# Reading a nanobody interface on a recombinase domain, one mutation at a time

The target is a resolvase/invertase-type recombinase catalytic domain-containing protein from Streptomyces sp. NBS 14/10, possibly one domain of a longer chain. Enzymes of this family cut and rejoin DNA.

Target sequence: MSLGRTYQVDRYGIYERLSRVTEASTSIERQDEACRVEVRRRNGRVVGVWTDEGVSGAKPPLERPGMRELLDHVMGMDALMVWKIDRIARSFLGFAEIVKKLDDHNVALISATEPVDMSGPTGR

The binder is a nanobody, numbered sequentially along the chain shown.

Starting nanobody: EVQLAESGGGLVEPGGSLRLSCAASGRALIILMMGWGRQAPGKQRELVATIFNDGHADYVDSVKGRFTISRDNAKNTVYLQMNSLKPEDTAVYYCNAIYASPGGSFPFSWGQGTQVTVSS

Co-folded model of the target and the binder:
Amino acid sequence: MSLGRTYQVDRYGIYERLSRVTEASTSIERQDEACRVEVRRRNGRVVGVWTDEGVSGAKPPLERPGMRELLDHVMGMDALMVWKIDRIARSFLGFAEIVKKLDDHNVALISATEPVDMSGPTGR
Amino acid sequence: EVQLAESGGGLVEPGGSLRLSCAASGRALIILMMGWGRQAPGKQRELVATIFNDGHADYVDSVKGRFTISRDNAKNTVYLQMNSLKPEDTAVYYCNAIYASPGGSFPFSWGQGTQVTVSS
């Protein structure tokens, strides 16, 4: 793996997003717990948590307050952890743009749940 | 490691067309998305089109209606059909891919680039 330079992933940011406030209450707590468990499993530490509540995945990521603030702190992290990649964006171009920006700063994007799904019964 | 190889660049007159191809080769990683970016002289490289493994495509506004991205999953190849080319489309065009790794990361990579020049 040399799509950047990251050999030691120690400092994790967490990004959380919900489109609806009622779903948000239970879902934010679940996202946060899942991300923190996965960071701990990787022997990392959480250096920040950024949250966008009541924000549609269709909204451009750079227009989201939490995502903008997170991007101002990318120099302080080695990886960004999310529950699922759809927390980043619902548009594929929007997702690709965030992945590119993280890559420009040698920050890995990691999903807490999708590697398990991809390596599980379906490999997806 | 996956390698990306672009082809199809060249010199074309305004209003003309070109078709770029990019083949992915190598091992092991699931390619989640492929796409194209471009870098004009003196500018930063920017994404212009992307396509997900189910065929869903997105474009930046400046190329919508003129460029079409498509893929052949059997060949791990993505294409960019560029019609109605304008001088401002002049750039090195880079294929890119976003992968899904078994470790849960989503690495990003660029190809070597192919020059597209639109000039009278």
């Amino acid at each position: 793996m040399s799509l950047g330079r990251t050999y030691q992933v120690d400092r994790y940011g967490i990004y959380e997003r919900l489109s609806r406030v009622t779903e948000a209450s239970t879902s934010i707590e679940r996202q946060d717990e899942a991300c923190r468990v996965e960071v701990r499993r990787r022997n990392g530490r959480v250096v920040g948590v950024w949250t966008d509540e009541g924000v549609s995945g269709a909204k451009p990521p750079l227009e989201r307050p939490g995502m903008r603030e997170l991007l101002d702190h990318v120099m302080g992290m080695d990886a960004l952890m999310v529950w699922k990649i759809d927390r980043i964006a619902r548009s594929f171009l929007g997702f690709a743009e965030i992945v590119k920006k993280l890559d420009d700063h040698n920050v890995a994007l990691i999903s807490a749940t999708e590697p398990v799904d991809m390596s599980g019964p379906t490999g997806r | 490691e996956v390698q990306l190889a672009e082809s199809g660049g060249g010199l074309v007159e305004p209003g003309g067309s070109l078709r770029l191809s990019c083949a992915a080769s190598g091992r092991a990683l699931i390619i989640l998305m492929m796409g194209w970016g471009r870098q004009a002289p003196g500018k930063q490289r920017e994404l212009v089109a992307t396509i997900f493994n189910d065929g869903h495509a997105d474009y930046v506004d400046s190329v919508k209606g003129r460029f079409t991205i498509s893929r052949d999953n059997a060949k791990n190849t993505v294409y960019l059909q560029m019609n109605s080319l304008k001088p401002e489309d002049t750039a090195v065009y880079y294929c890119n891919a976003i992968y899904a790794s078994p470790g849960g990361s989503f690495p990003f990579s660029w190809g070597q680039g192919t020059q597209v020049t639109v000039s009278s």

The site centres on a greasy helix face of the target, with Phe92, Leu93, Phe95, Ala96 and Val99, and Lys100 and Asp103 further along. Beside it lie strand residues Leu109 and Ile110. In the starting nanobody, CDR2 residues Thr50, Phe52, His56 and Asp58 cover target Phe92 and Leu93. In CDR3, Ile98 and Phe108 sit on the helix, Phe106 pairs backbone to backbone with target Leu109, and the backbone of Gly103 hydrogen-bonds to target Arg42.

Nobody has measured binding here: the structures and the outcomes alike come from a structure prediction model. Each round changes the reference, meaning the best design so far.

## Round 1: Pro102→Ser, Ser105→Pro, Ser109→Lys

All three mutations are in CDR3. In the reference, Pro102 lightly touches target Pro115, Ser105 grazes Leu109 and Ile110, and Ser109 has no lasting contact. What happens when all three change?

Prediction: the variant is predicted to bind far more weakly, so the reference stays. The model finds no reliable placement for it, so there are no new contacts to read. Proline at 105 may stiffen the loop, but the round cannot separate the three mutations.

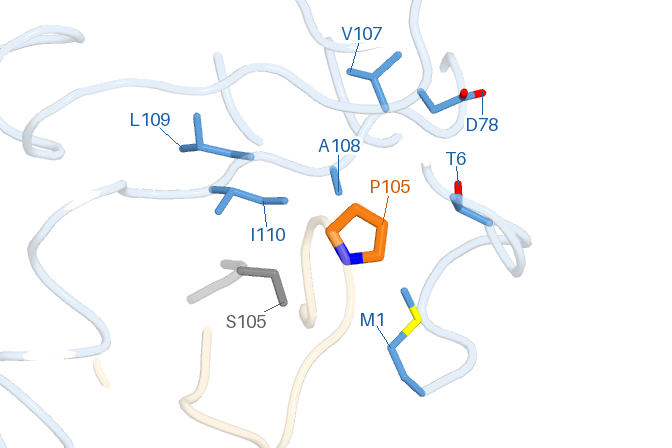
Ser105→Pro laid onto the earlier pose, with the old side chain gray, the new one orange and target residues blue, including Ala108, Leu109 and Ile110. Dashes in these pictures mark polar contacts in a single prediction; the text counts only contacts that most of the models share.

## Round 2: Phe52→Ala

Phe52, in CDR2, lies against target Phe92. How much does the nanobody rely on that ring?

Prediction: the variant is predicted to bind about as tightly as the reference, which is kept. Ala52 still touches Phe92, though neighbouring Thr50 loses its own contact there. The large ring seems to add little that a small nonpolar side chain cannot supply.

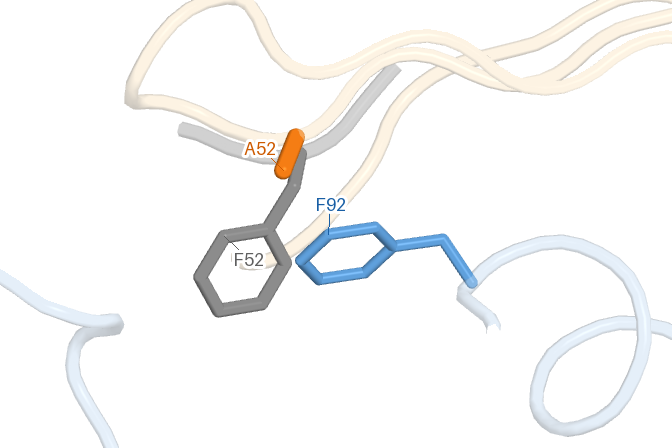
Phe52→Ala beside target Phe92.

## Round 3: Leu32→Phe, Ser105→Tyr, Pro107→Lys

Leu32, in CDR1, brushes target Ile85 and Phe95. In CDR3, Ser105 grazes Leu109 and Ile110, while Pro107 has no steady partner. Do larger or charged side chains help here?

Prediction: this variant is predicted to bind far more tightly and becomes the reference, carrying all three mutations. Phe32 now covers Ile85, Phe95 and Pro121. Tyr105 reaches Val9, Ala108 and Ile110 and hydrogen-bonds to Tyr12 and Arg42, while Lys107 makes only light contacts. Tyrosine probably suits a spot that mixes greasy and polar residues, but the gain belongs to the group.

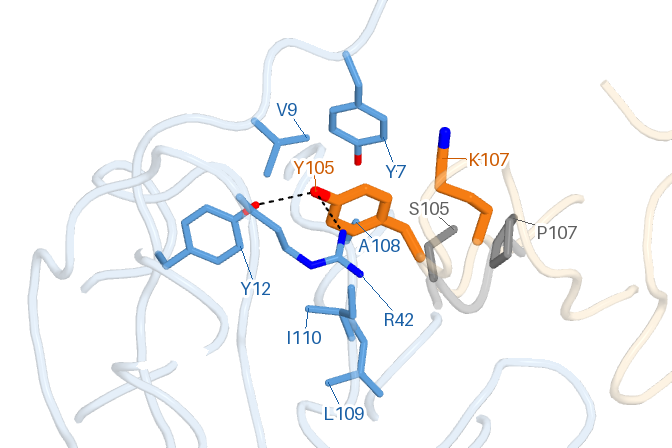
Ser105→Tyr and Pro107→Lys near target residues including Val9, Tyr12, Arg42 and Ala108.

## Round 4: Phe106→Met

Phe106, in CDR3, packs against target Ile85, Phe95 and Leu109, and its backbone pairs with Leu109. Does a flexible, unbranched side chain serve as well as a ring?

Prediction: the mutation is predicted to make the nanobody bind more tightly, and it joins the reference. Met106 keeps the backbone pairing and its contacts with Ile85 and Leu109, giving up Phe95 for Ile110. A flexible nonpolar chain may settle more easily among these greasy neighbours. As the only change, it earns the credit.

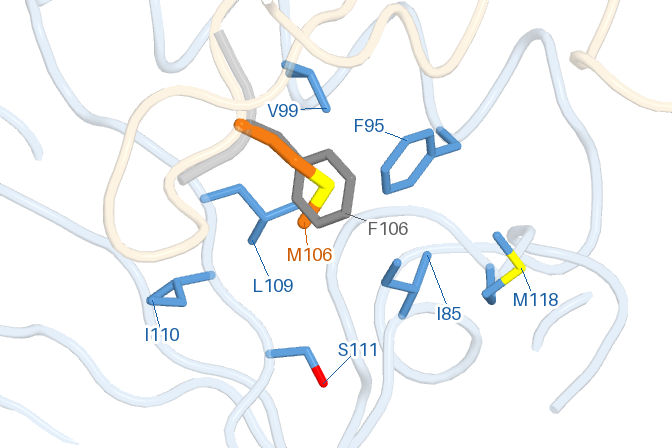
Phe106→Met among target residues including Ile85, Phe95, Leu109 and Ile110.

## Round 5: Phe32→His, Phe52→Leu, Tyr105→Glu

In the current reference, Phe32 only brushes target Val116, and Phe52 rests on Phe92. Tyr105 packs on Val9, Ala79, Ala108 and Ile110 and hydrogen-bonds to Tyr12 and Arg42. Could an acid at 105 exploit the nearby arginine?

Prediction: the variant is predicted to bind far more weakly, and the reference is unchanged. Glu105 retains Ala108 and Ile110 but shows no bond to Arg42 or Tyr12. His32 finds no steady contact, Leu52 stays on Phe92, and the whole pose shifts. A charged group among greasy residues is a plausible cause, though not an isolated one.

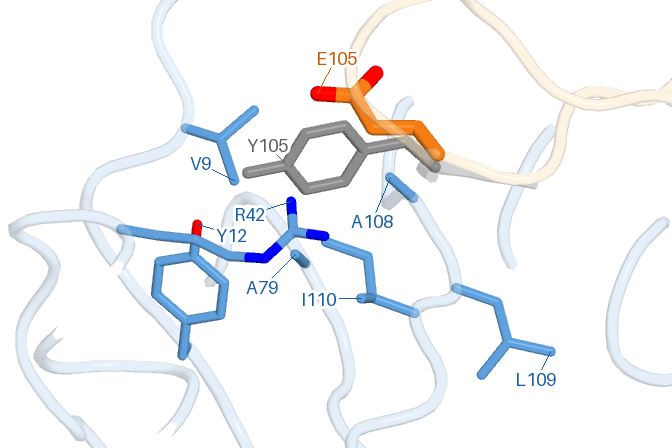
Tyr105→Glu near target residues including Val9, Tyr12, Arg42 and Ala108.

## Round 6: Ile30→Thr, Thr50→Leu, Tyr105→Lys

Ile30, in CDR1, lightly touches target Asp117. Thr50 covers Phe92 and Leu93, and Tyr105 holds the contacts described in the last round. What does a positive charge at 105 do, alongside two other changes?

Prediction: the trio is predicted to bind far more weakly, so none of it is kept. The model cannot place the variant dependably. Lysine would bring a positive charge near target Arg42, which may repel it, but the other two mutations could also contribute.

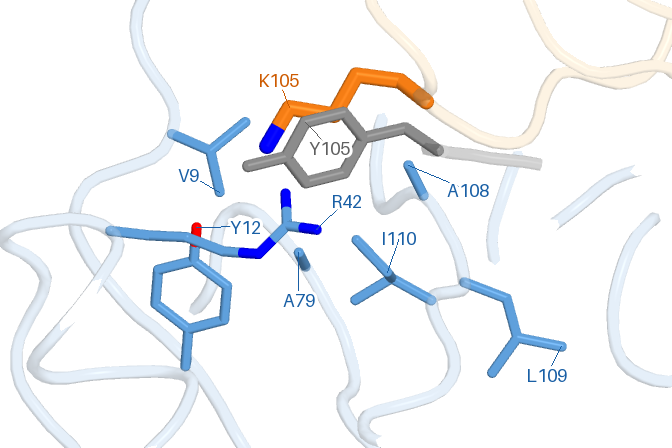
Tyr105→Lys laid onto the earlier pose, near target residues including Tyr12, Arg42 and Ala108.

## Round 7: Ile30→Val, Phe32→Val, Gly104→Tyr

Ile30 and Phe32 make light contacts with target Asp117 and Val116 respectively. Gly104, in CDR3, grazes Leu109, Ile110 and Val116. Can this edge of the site take more side chain?

Prediction: the variant is predicted to bind more weakly, and the reference stands. All three new residues do pack on Val116. Elsewhere, however, Asp58 loses its packing on Phe92 and its hydrogen bond to that residue's backbone, and Met106 swaps Ile110 for Phe95. The extra contact at the edge seems not to repay those losses.

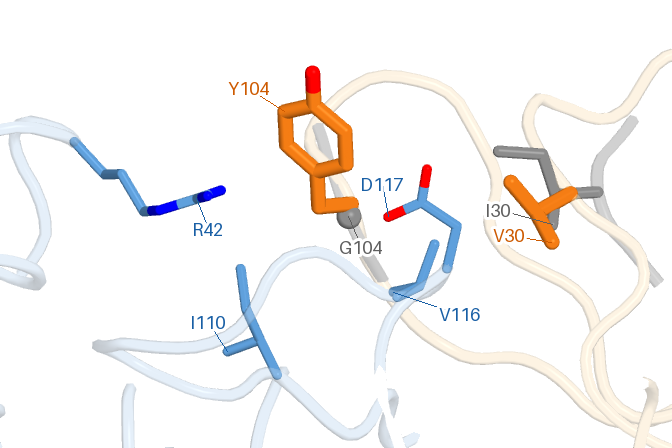
Gly104→Tyr and Ile30→Val near target Arg42, Ile110, Val116 and Asp117.

## Round 8: Ile98→Leu, Gly103→Glu, Gly104→Met

Ile98 packs on target Phe95, Ala96 and Val99. Gly103 hydrogen-bonds to Arg42 through its backbone, and Gly104 grazes Leu109, Ile110 and Val116. Does CDR3 need its two glycines?

Prediction: the variant is predicted to bind far more weakly and is set aside. No dependable pose emerges, so contacts offer no explanation. Replacing two small, flexible glycines with bulky residues may disturb the loop, yet Ile98→Leu cannot be cleared of blame.

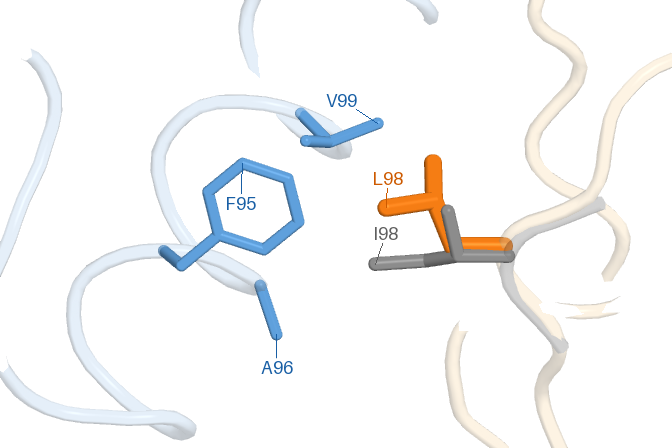
Ile98→Leu laid onto the earlier pose, near target Phe95, Ala96 and Val99.

## Round 9: Phe32→Met, Met106→Ile, Lys107→Arg

Phe32 brushes target Val116. Met106 packs on Ile85, Leu109 and Ile110 with its backbone paired to Leu109, and Lys107 lightly touches Val99, Asp103 and Ala108. What do three fairly conservative swaps achieve together?

Prediction: the variant is predicted to bind more tightly, and all three mutations enter the reference. Ile106 keeps the backbone pairing and packs on Leu109 and Val116, Arg107 now packs on Ala108, and Met32 still makes only light contacts. Isoleucine's greasy side chain plausibly suits Leu109 and Val116, but the credit is shared.

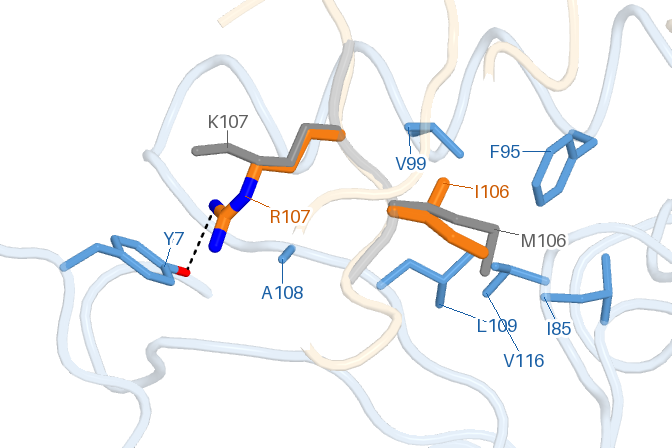
Met106→Ile and Lys107→Arg near target residues including Phe95, Ala108, Leu109 and Val116.

## Round 10: Thr50→Ser, Gly103→Ala, Tyr105→Glu

Thr50 packs on target Phe92 and Leu93, the backbone of Gly103 bonds to Arg42, and Tyr105 keeps its packing and its bonds to Tyr12 and Arg42. How does glutamate at 105 fare in this newer background?

Prediction: the variant is predicted to bind far more weakly; the reference does not change. Ala103 preserves the backbone bond, but Ser50 only grazes Leu93, and Glu105 keeps just Ala108 and Ile110. Ile30, Ala100 and Ile106 also lose contacts with the 116–117 loop. The acid again looks unsuited to greasy surroundings, though it again comes with company.

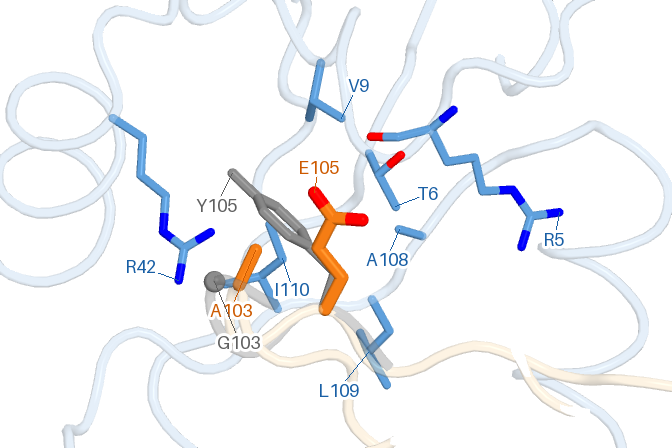
Tyr105→Glu and Gly103→Ala near target residues including Val9, Arg42, Ala108 and Ile110.

## Round 11: Thr50→Gly

Thr50 packs on target Phe92 and Leu93. What if its side chain is removed altogether?

Prediction: the nanobody is predicted to bind more weakly without it, so Thr50 remains. Gly50 only grazes Leu93. Nearby, Met33 exchanges Phe92 and Phe95 for Ala96, and Phe52 exchanges Gly120 for Pro121. With no side chain, glycine probably leaves the helix less well covered.

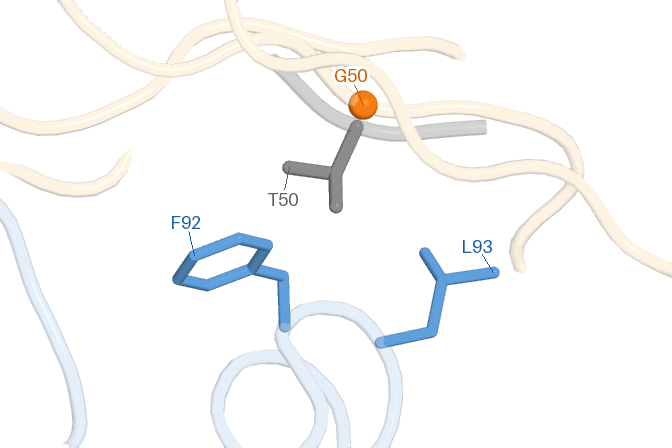
Thr50→Gly beside target Phe92 and Leu93.

## Round 12: Asn53→His, Ile98→Trp, Ile106→Leu

Asn53, in CDR2, has no steady contact. Ile98 packs on target Phe95, Ala96 and Val99, while Ile106 packs on Leu109 and Val116 and pairs with Leu109's backbone. Is there room for tryptophan on the helix?

Prediction: the variant is predicted to bind far more weakly, and the reference holds. Trp98 keeps its old partners and adds Phe92, but the nanobody adopts a different pose. Leu106 loses Leu109 entirely, backbone pairing included, and turns to Phe95, Val99 and Met118. Tryptophan's bulk may force the move, although the round does not prove it.

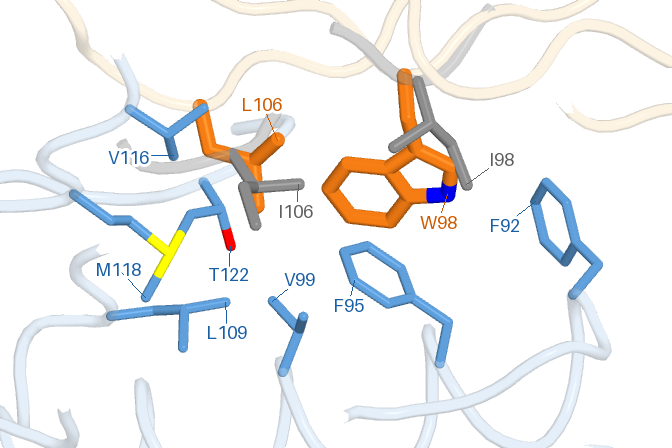
Ile106→Leu and Ile98→Trp, with the old binder laid onto the new pose, near target residues including Phe92, Phe95, Val99 and Leu109.

## Round 13: Asp58→Asn

Asp58, in CDR2, packs on target Phe92 and Leu93, and its side chain hydrogen-bonds to their backbone. Can a neutral side chain of nearly the same size replace it?

Prediction: the variant is predicted to bind more weakly, so Asp58 stays. Asn58 still packs on both residues, but the hydrogen bonds are gone, and Thr50 loses Phe92. The acid's charge probably matters, since size hardly changes.

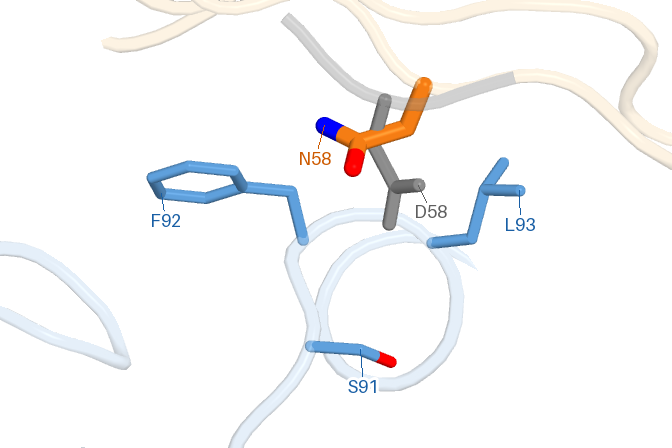
Asp58→Asn beside target Ser91, Phe92 and Leu93.

## Round 14: Met32→Val, Ile98→Leu, Gly104→Ala

Met32 lightly touches target Val116 and Ser119, Ile98 packs on Phe95, Ala96 and Val99, and Gly104 grazes Leu109, Ile110 and Val116. Do three small changes add up to a small effect?

Prediction: no; the variant is predicted to bind far more weakly, and the reference is retained. The model gives no trustworthy placement, so the contacts cannot explain the drop or single out a mutation.

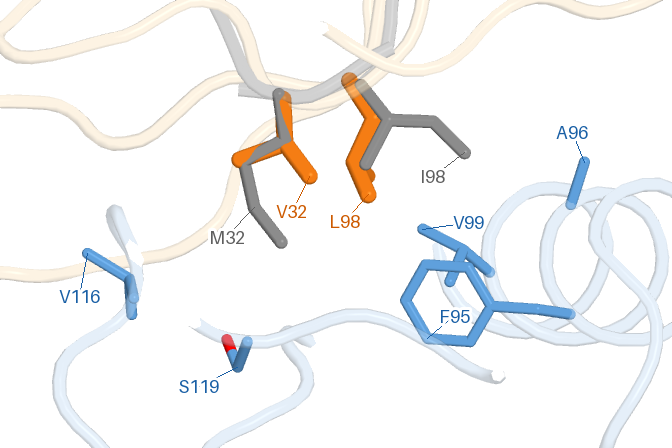
Ile98→Leu and Met32→Val laid onto the earlier pose, near target Phe95, Ala96, Val99, Val116 and Ser119.

## Round 15: Asp58→Glu, Tyr59→Trp, Tyr105→Leu

Asp58 holds the backbone of target Phe92 and Leu93, Tyr59 grazes Leu93, and Tyr105 combines packing with bonds to Tyr12 and Arg42. Can the nanobody do without those two bonds?

Prediction: the variant is predicted to bind about as tightly as the reference, which is not replaced. Glu58 keeps the backbone bonds and adds Ser91, and Trp59 still only grazes Leu93. Leu105 packs on just Ala108 and Ile110, the same pair glutamate kept. That comparison suggests glutamate's charge, more than its lost contacts, is the problem at 105.

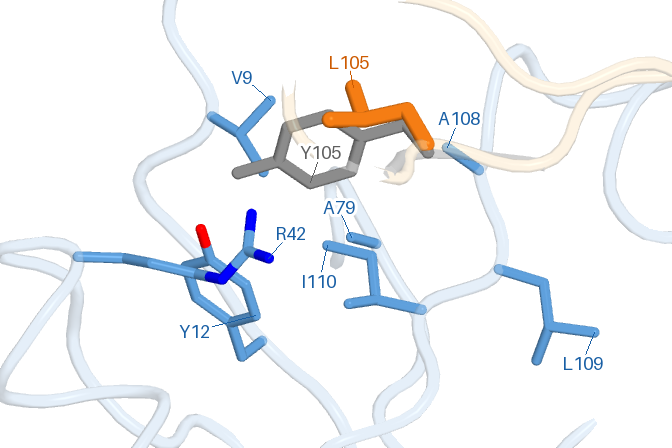
Tyr105→Leu near target residues including Tyr12, Arg42, Ala108 and Ile110.

## Round 16: Tyr105→Trp

Tyr105 packs on target Val9, Ala79, Ala108 and Ile110, with hydrogen bonds to Tyr12 and Arg42. Would a bigger aromatic ring do better?

Prediction: the variant is predicted to bind more weakly, and Tyr105 is kept. Trp105 retains all the packing and adds Tyr12, but both hydrogen bonds disappear. Ile30, Ile106 and Arg107 each lose a contact as well. The larger ring may crowd its neighbours.

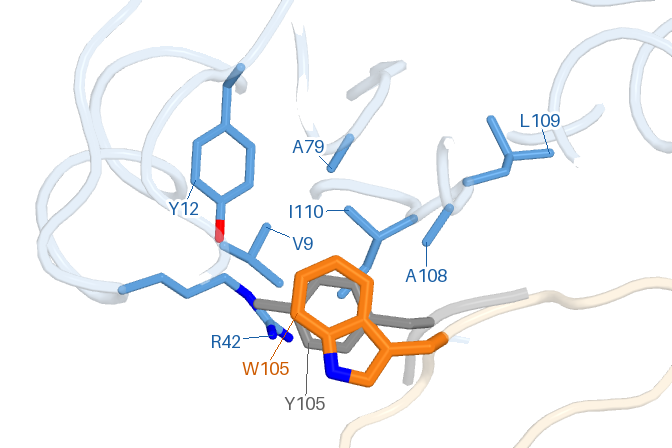
Tyr105→Trp near target residues including Val9, Tyr12, Arg42 and Ala108.

## The final design and what the target wants

The best design overall is the one from round 9. It differs from the start by Leu32→Met, Ser105→Tyr, Phe106→Ile and Pro107→Arg, and is predicted to bind far more tightly than the start.

Final nanobody: EVQLAESGGGLVEPGGSLRLSCAASGRALIIMMMGWGRQAPGKQRELVATIFNDGHADYVDSVKGRFTISRDNAKNTVYLQMNSLKPEDTAVYYCNAIYASPGGYIRFSWGQGTQVTVSS

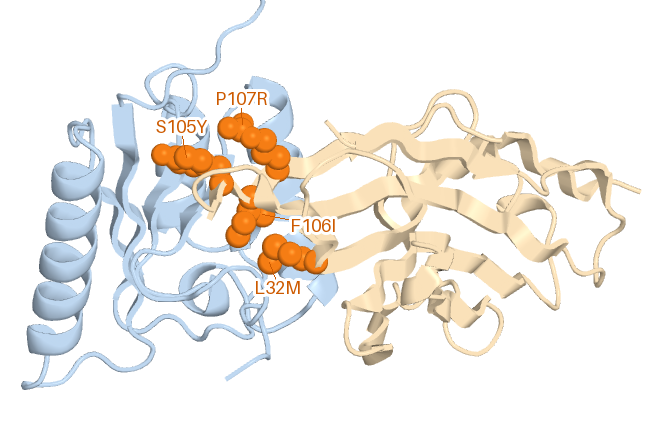
The whole final complex, with the target pale blue, the binder pale orange and the side chains that differ from the start shown as orange spheres.

The predictions favor a binder that covers the target's greasy helix and also pairs with its neighbouring strand. On the helix, binder position 58 wants an acid that can bond to the backbone of Phe92 and Leu93: asparagine alone weakens the prediction, while glutamate is tolerated in a group. Position 50 wants a side chain, and threonine is the best seen. Position 52 is forgiving, at least in the starting design, where alanine does as well as phenylalanine. Isoleucine at 98 is the safe choice, since leucine and tryptophan appear only in groups that fail badly.

Along the strand, position 105 favors tyrosine. Leucine is tolerated in a group, tryptophan is worse on its own, and the groups with glutamate or lysine fall far behind, so charge there is best avoided. Position 106 wants a greasy side chain that keeps the backbone pairing with Leu109. Methionine beats phenylalanine on its own, and isoleucine arrives in a group that improves further. Lysine and then arginine at 107 also come with improved groups, so their own share is unknown.

Gly103 and Gly104 are best left alone: every group that alters them is predicted to bind more weakly, though neither is tested singly. Finally, added contacts do not guarantee a gain, as the extra packing on Val116 in round 7 shows.